# Editing a nanobody against a VRR-NUC domain-containing protein

The target is a VRR-NUC domain-containing protein from Enterobacterales.

Target sequence: MRKVSHQAELEEQAALIEWAGKTVINGIKIGDYLLHIPNEGKRGPKAASDAKRLGVRAGVPDLFLALPRGGYSGLWIEMKTIDGKVTPAQLEWQSLMRGAGYRAEVCYGFNATILQIELYLGV

Starting nanobody, numbered sequentially along the chain: AVQLQASGGGFVQPGGSLRLSCAASGFTDSISSMGWFRQAPGKEREFVSYIRWDNGITYYEDSVKGRFTISRDNSKNTVYLQMNSLRAEDTATYYCAALVRRSDSYYLNQYWGQGTQVTVSS

Here is the predicted structure of the unmutated complex.
Amino acid sequence: MRKVSHQAELEEQAALIEWAGKTVINGIKIGDYLLHIPNEGKRGPKAASDAKRLGVRAGVPDLFLALPRGGYSGLWIEMKTIDGKVTPAQLEWQSLMRGAGYRAEVCYGFNATILQIELYLGV
Amino acid sequence: AVQLQASGGGFVQPGGSLRLSCAASGFTDSISSMGWFRQAPGKEREFVSYIRWDNGITYYEDSVKGRFTISRDNSKNTVYLQMNSLRAEDTATYYCAALVRRSDSYYLNQYWGQGTQVTVSS
């Protein structure tokens, strides 16, 4: 039985993108630096093989804030609904990125994501 | 000019308590949020606690949960940090920060206070 959580995640992410397109913090328009990573869609065997050959990887977060702050080279954001689970691939990505000098956060919903962006920009 | 005036730091023994205050003034619009950060010598500044001004929702760094409580007084534009069960590891300069709206609700600037020293030692 399919969960409604995928649609809810899309709605939260869309709200975040709209907020970012309007919001300026310390003279920086957030939407100019917040990148959406198009990780997944339905794929048949050939499309999945082609994606792998082109370097598509499991566990890459939905969003990246391309601003260096506080000694970090950027902020990776994985958005989840309150019931969402962090996968092993996502945990591996976070560990790899933190070791390479990035911040990486799992954010449960729109308001938690805004908080993390605000904190990152202030550090 | 926006100013943040922090106070309430001091010297205290392990297990003791302190209450920090930070008053914001000089802004033309409104506070969006306020919070506390800390920096020990030789370490990076780290998040401690944060409160959203509109709805009072609070956030805490894991190591201070259950020991520290953030609160606000909207009429005084002041944020407080009640620090209980203090440990040597809590020794740091504590900085107050605020996100303040400029011109409209989507233009925000962050401001920092000068810091107040908290020293926890036997």

All structures and binding effects described here, however plausible, are computed rather than measured.

## 1. Ser103Arg/Asp104Gly/Gln110Asp

It would seem that Ser103Arg/Asp104Gly/Gln110Asp leaves predicted affinity for the target lower. Of these CDR3 residues, only Gln110 makes steady contact in the starting design, lying against target Gly122 and hydrogen bonding through its backbone to target Asn26. The variant has no reliable pose. A short, charged aspartate may suit that spot poorly, but the other edits could also disturb the loop. The starting design remains the parent.

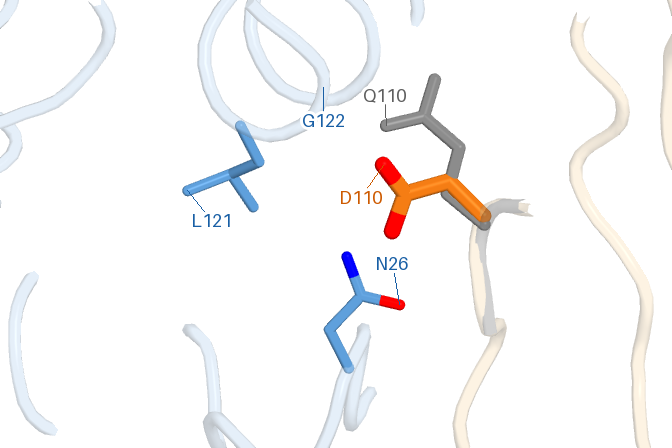
Gln110Asp laid onto the parent's pose, with the old side chain gray, the new one orange and target Asn26, Leu121 and Gly122 blue. These views use one predicted model apiece and draw its polar contacts as dashes; only those that persist from model to model count as bonds in the text.

## 2. Tyr107Glu

Tyr107Glu likely disfavors complex formation, according to the prediction. In the parent, this CDR3 tyrosine rests on target Val24, in a loop; with glutamate, the nanobody cannot be placed with confidence. This particular parent may depend on the ring to cover the valine, and the edit is dropped.

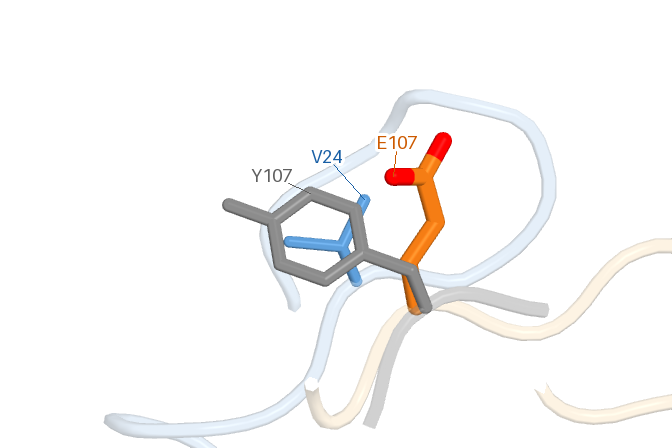
Tyr107Glu beside target Val24.

## 3. Asp54Ser/Leu108Tyr/Gln110Tyr

Following Asp54Ser/Leu108Tyr/Gln110Tyr, predicted binding is greatly enhanced. In CDR3, Tyr108 keeps the leucine's backbone hydrogen bonds to target Val24 and Asn26 and its packing on Ile25, and also reaches Thr23. Binder Tyr110 retains the glutamine's contacts, adds packing on target Ile25, Glu118 and Leu121, and hydrogen bonds to the Glu118 backbone. Position 54, in CDR2, makes no steady contact before or after.

Elsewhere, framework Phe37 and Glu44 gain contact with target Gly122 and Gly70, respectively, while binder Tyr106 loses target Thr23. The ring at 110 plausibly helps by bridging the target's loop and C-terminal helix, though the edits are not separated here. All three pass into the new parent.

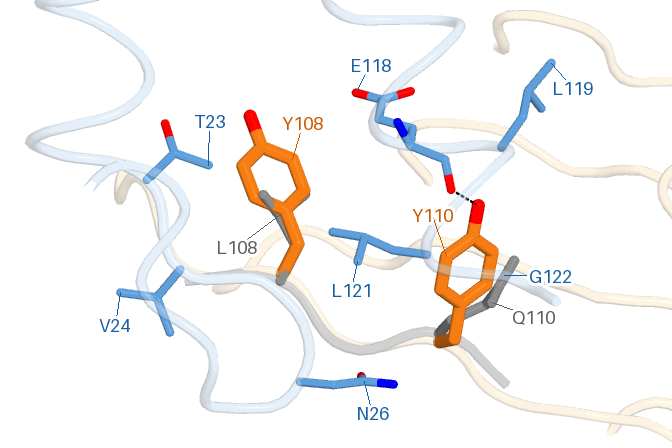
Gln110Tyr and Leu108Tyr with target Thr23, Val24, Asn26, Glu118, Leu121 and Gly122.

## 4. Tyr106His/Asn109Arg/Tyr110Ala

Tyr106His/Asn109Arg/Tyr110Ala appears to leave modelled affinity far lower. In the parent's CDR3, Tyr106 lies against target Lys22 and pairs its backbone with Val24, while binder Asn109 only grazes target Asn26. No dependable pose emerges for the variant. Alanine at 110 removes the bridging ring and its hydroxyl, a likely cost, although the other edits may contribute. The parent stays.

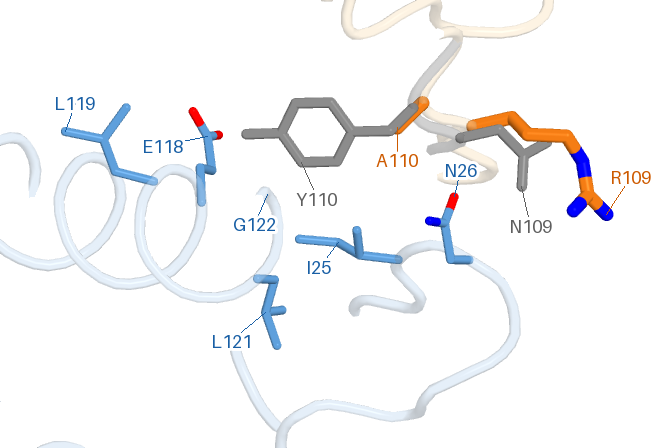
Tyr110Ala and Asn109Arg laid onto the parent's pose, near target Ile25, Asn26, Glu118 and Leu121.

## 5. Tyr110Asn

Tyr110Asn is expected to strongly disfavor complex formation. The variant's placement is uncertain, but this single edit isolates the importance of binder Tyr110. Asparagine can still hydrogen bond, yet it is probably too short and polar to cover target Ile25 and Leu121 while reaching the Glu118 backbone. The tyrosine is kept.

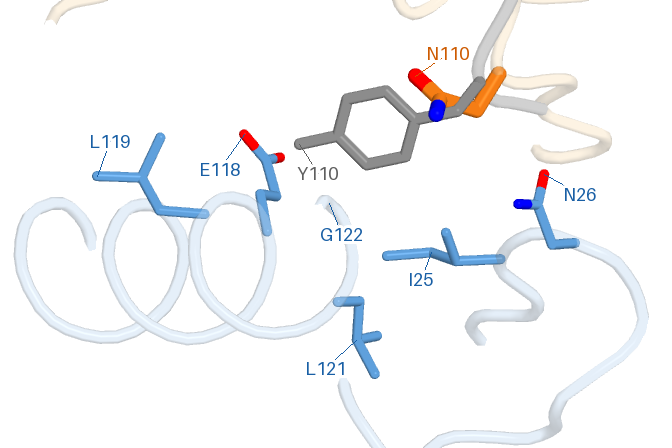
Tyr110Asn overlaid on the parent's pose, among target Ile25, Glu118, Leu121 and Gly122.

## 6. Arg52His/Tyr106Leu/Tyr107Thr

Following Arg52His/Tyr106Leu/Tyr107Thr, computed binding is sharply reduced. The parent's Arg52, in CDR2, forms a salt bridge with target Glu118, and its Tyr106 and Tyr107 cover target Lys22 and Val24. The edits thus disturb both CDR2 and CDR3 at the interface. With no trustworthy pose, the loss cannot be assigned to any one of them, and none is retained.

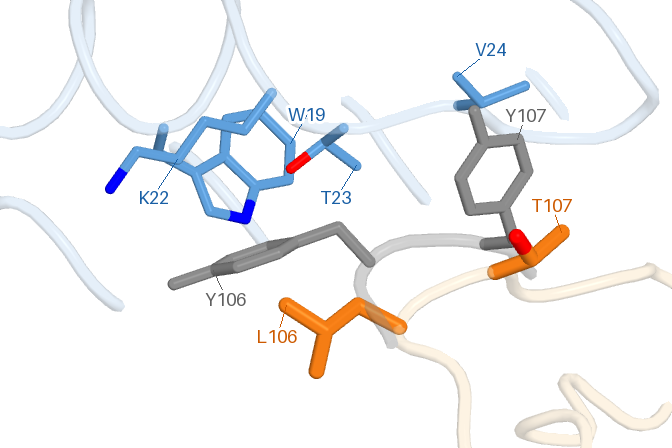
Tyr106Leu and Tyr107Thr laid onto the parent's pose, beside target Trp19, Lys22, Thr23 and Val24.

## 7. Ser33Tyr/Leu99Tyr/Tyr110His

It would seem that Ser33Tyr/Leu99Tyr/Tyr110His leaves predicted affinity much lower. All three binder positions meet target Glu118: Ser33 in CDR1 brushes it, while Leu99 and Tyr110 in CDR3 press against it. The new tyrosines could crowd that glutamate, and histidine offers less reach and nonpolar surface at 110. Both ideas are inferences, since the variant finds no convincing pose. The parent is unchanged.

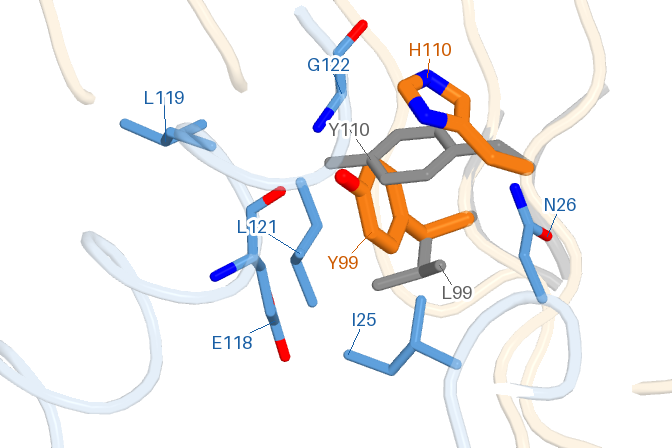
Tyr110His and Leu99Tyr overlaid on the parent's pose, near target Ile25, Glu118 and Leu121.

## 8. Tyr107Ser/Tyr108Trp/Asn109Ser

Tyr107Ser/Tyr108Trp/Asn109Ser likely disfavors complex formation, by a large predicted margin. This stretch of CDR3 runs along target residues Thr23 to Asn26, with binder Tyr108 supplying backbone hydrogen bonds. A bulkier tryptophan might upset that pairing, or the flanking serines might loosen the loop. The variant's geometry is too uncertain to tell, and the edits are discarded.

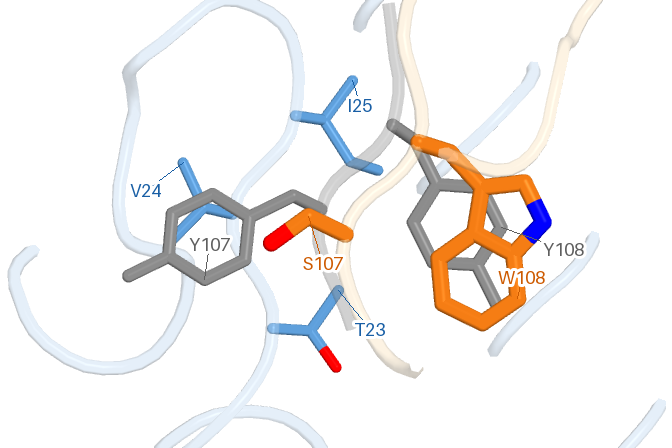
Tyr108Trp and Tyr107Ser laid onto the parent's pose, along target Thr23, Val24 and Ile25.

## 9. Leu99Tyr

Following Leu99Tyr alone, modelled binding is greatly reduced. The parent's leucine sits against target Glu118, whereas the tyrosine variant has no well-defined placement. The space probably accommodates a compact aliphatic side chain better than a long aromatic one. This edit could account for the loss in variant 7, without clearing its companions there. Leu99 stays.

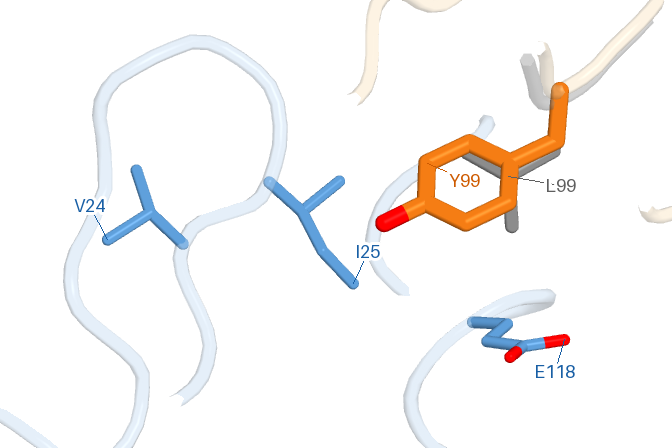
Leu99Tyr overlaid on the parent's pose, with target Val24, Ile25 and Glu118.

## 10. Tyr106Asp/Asn109Leu/Tyr110Ile

Tyr106Asp/Asn109Leu/Tyr110Ile seems to leave computed affinity far lower. The binder gives up the rings that meet target Lys22 and span target Ile25 and Glu118, and no reliable complex results. Isoleucine is hydrophobic but lacks tyrosine's flat face and hydroxyl, and any attraction between the new aspartate and the target lysine is apparently insufficient. The individual costs are unresolved, and the parent stands.

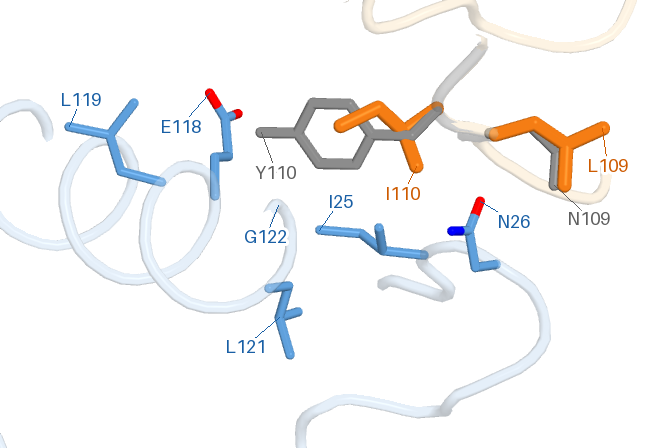
Tyr110Ile and Asn109Leu laid onto the parent's pose, near target Ile25, Asn26, Glu118 and Leu121.

## 11. Arg52Lys/Tyr59Asn/Tyr106Thr

Arg52Lys/Tyr59Asn/Tyr106Thr is predicted to weigh heavily against complex formation. Lysine preserves the charge that pairs with target Glu118, but small polar residues replace the CDR2 ring on target Leu115 and the CDR3 ring on target Lys22. Lost aromatic packing is a reasonable suspect, though there is no credible pose to check it against. None of the edits carries forward.

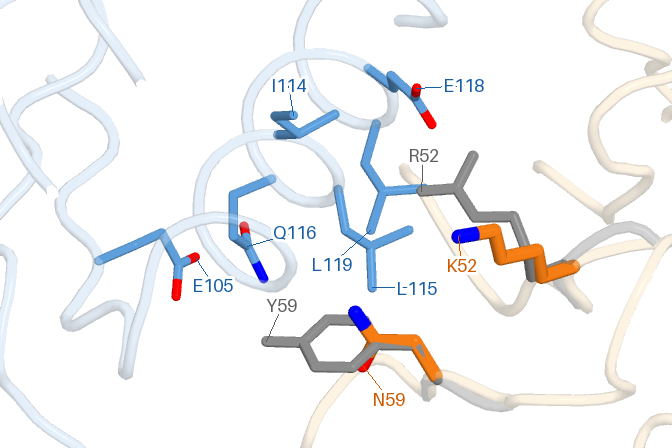
Tyr59Asn and Arg52Lys overlaid on the parent's pose, facing target Leu115, Gln116, Glu118 and Leu119.

## 12. Tyr108Phe

Following Tyr108Phe, predicted binding is essentially unaltered. Like tyrosine, phenylalanine lies against target Thr23 and Ile25 and keeps the backbone hydrogen bonds to Val24 and Asn26. The hydroxyl appears to add little in this parent, but removing it brings no clear gain, so Tyr108 remains.

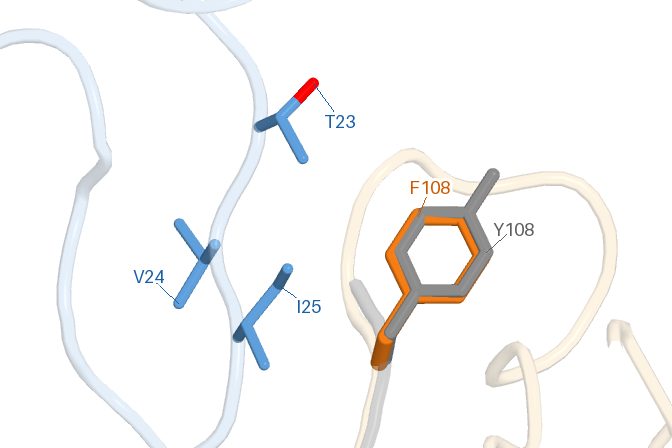
Tyr108Phe beside target Thr23, Val24 and Ile25.

## 13. Ser105Thr/Tyr107Glu/Tyr110Asp

It would seem that Ser105Thr/Tyr107Glu/Tyr110Asp leaves expected affinity much lower. In the parent's CDR3, Ser105 has no lasting contact, Tyr107 rests on target Val24, and Tyr110 forms the bridge. The variant cannot be positioned reliably. Aspartate at 110 removes the ring and would put negative charge near target Glu118, making it a likely contributor, although its effect is not isolated. The parent is kept.

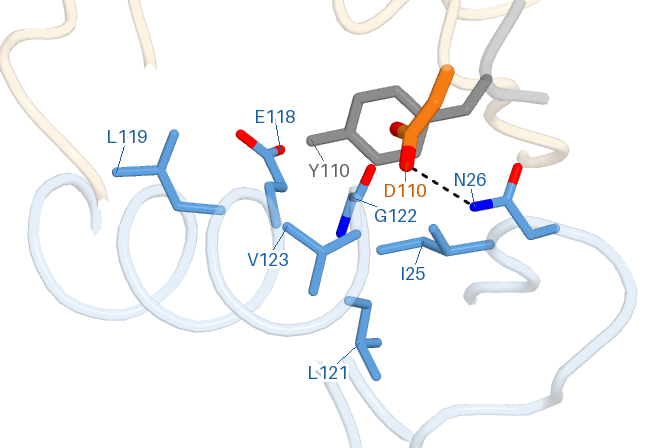
Tyr110Asp among target Ile25, Asn26, Glu118, Leu121 and Gly122.

## 14. Ile57Leu/Ser103Pro/Tyr107Glu

Ile57Leu/Ser103Pro/Tyr107Glu likely favors complex formation, according to the prediction. Binder Glu107 rests on target Val24 as the tyrosine does, presumably through its methylene groups, and binder Tyr110 gains packing on target Asn26. Positions 57 in CDR2 and 103 in CDR3 have no steady contact before or after.

Tyr107Glu is harmful alone in variant 2, so its effect seems to depend on context. Here Tyr108 and Tyr110 may anchor CDR3, and proline may stiffen it, but the contacts do not show which edit brings the gain. All three enter the new parent.

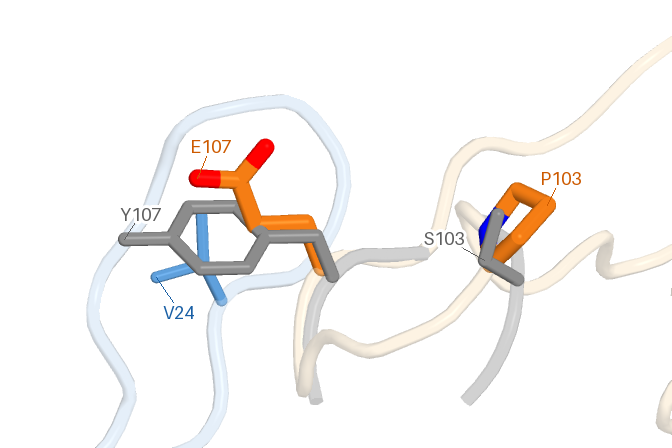
Tyr107Glu and Ser103Pro with target Val24.

## 15. Arg52Ser

Following Arg52Ser, modelled binding is enhanced. The salt bridge to target Glu118 disappears, and the serine sits against target Leu115. The glutamate finds other partners, accepting hydrogen bonds from binder Ser32 and Ser33 in CDR1 and packing against binder Tyr50. Meanwhile, binder Glu44 loses contact with target Gly71, and binder Tyr110 loses its packing on target Asn26.

Removing the long arginine probably lets its neighbors close around the glutamate, suggesting that a salt bridge can be worth less than the arrangement it obstructs. This variant becomes the parent.

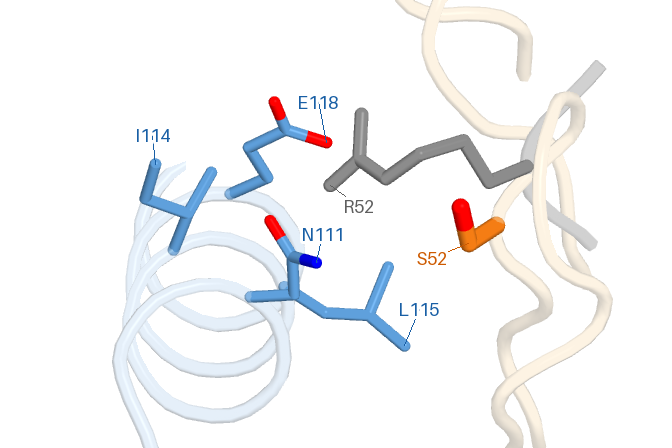
Arg52Ser near target Asn111, Ile114, Leu115 and Glu118.

## 16. Tyr108Phe

In this parent, Tyr108Phe appears to leave predicted affinity lower. Packing on target Thr23 and Ile25 persists, as does backbone pairing with Val24 and Asn26, so the contacts do not explain the loss. The same edit is neutral in variant 12, a reminder that tolerance need not transfer between parents. Tyr108 is retained.

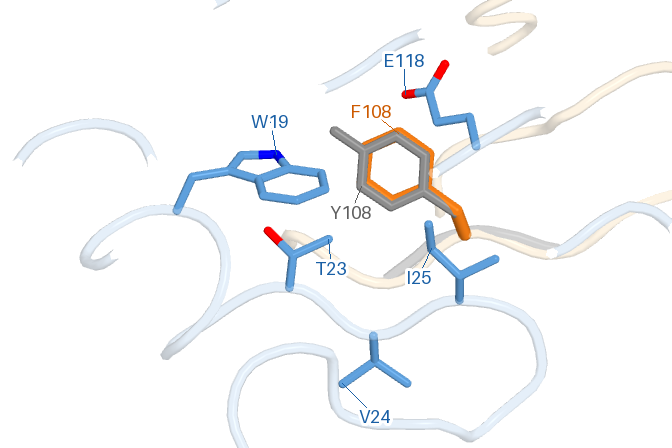
Tyr108Phe with target Trp19, Thr23, Val24, Ile25 and Glu118.

## What this target wants from a binder

The best design is variant 15, predicted to bind far better than the start, with a confidently modelled interface. It carries Arg52Ser/Asp54Ser/Ile57Leu/Ser103Pro/Tyr107Glu/Leu108Tyr/Gln110Tyr.

Final sequence: AVQLQASGGGFVQPGGSLRLSCAASGFTDSISSMGWFRQAPGKEREFVSYISWSNGLTYYEDSVKGRFTISRDNSKNTVYLQMNSLRAEDTATYYCAALVRRPDSYEYNYYWGQGTQVTVSS

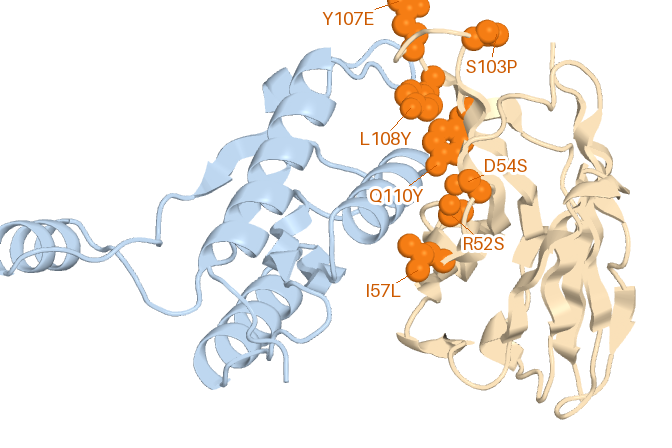
The whole final complex, with the target pale blue, the binder pale orange and side chains that differ from the start as orange spheres.

The predictions favor a binder that holds the target's Thr23 to Asn26 loop and its C-terminal helix together. Along the loop, binder residues 106, 108 and 110 supply backbone hydrogen bonds and tyrosine rings. The case is clearest for Tyr110, which covers target Ile25 and Gly122 and bonds to the Glu118 backbone. Tyrosine is safer than phenylalanine at 108, while support for Tyr106 comes only from combined edits. Position 107 can accept glutamate in a suitable background.

On the helix, the modelled interface covers target Leu115 and Leu119 with aromatic side chains from binder Phe47, Tyr50 and Tyr59. In the final complex, binder Leu57 also meets target Asn111 and Ala112, and framework Phe37 and Trp112 lie against target Gly122. Around target Glu118, the predictions favor modest side chains on the binder: serine at 52, hydrogen-bonding serines at 32 and 33, and leucine at 99. They argue against tyrosine at 99, smaller or acidic residues at 110, and stripping several interface rings at once.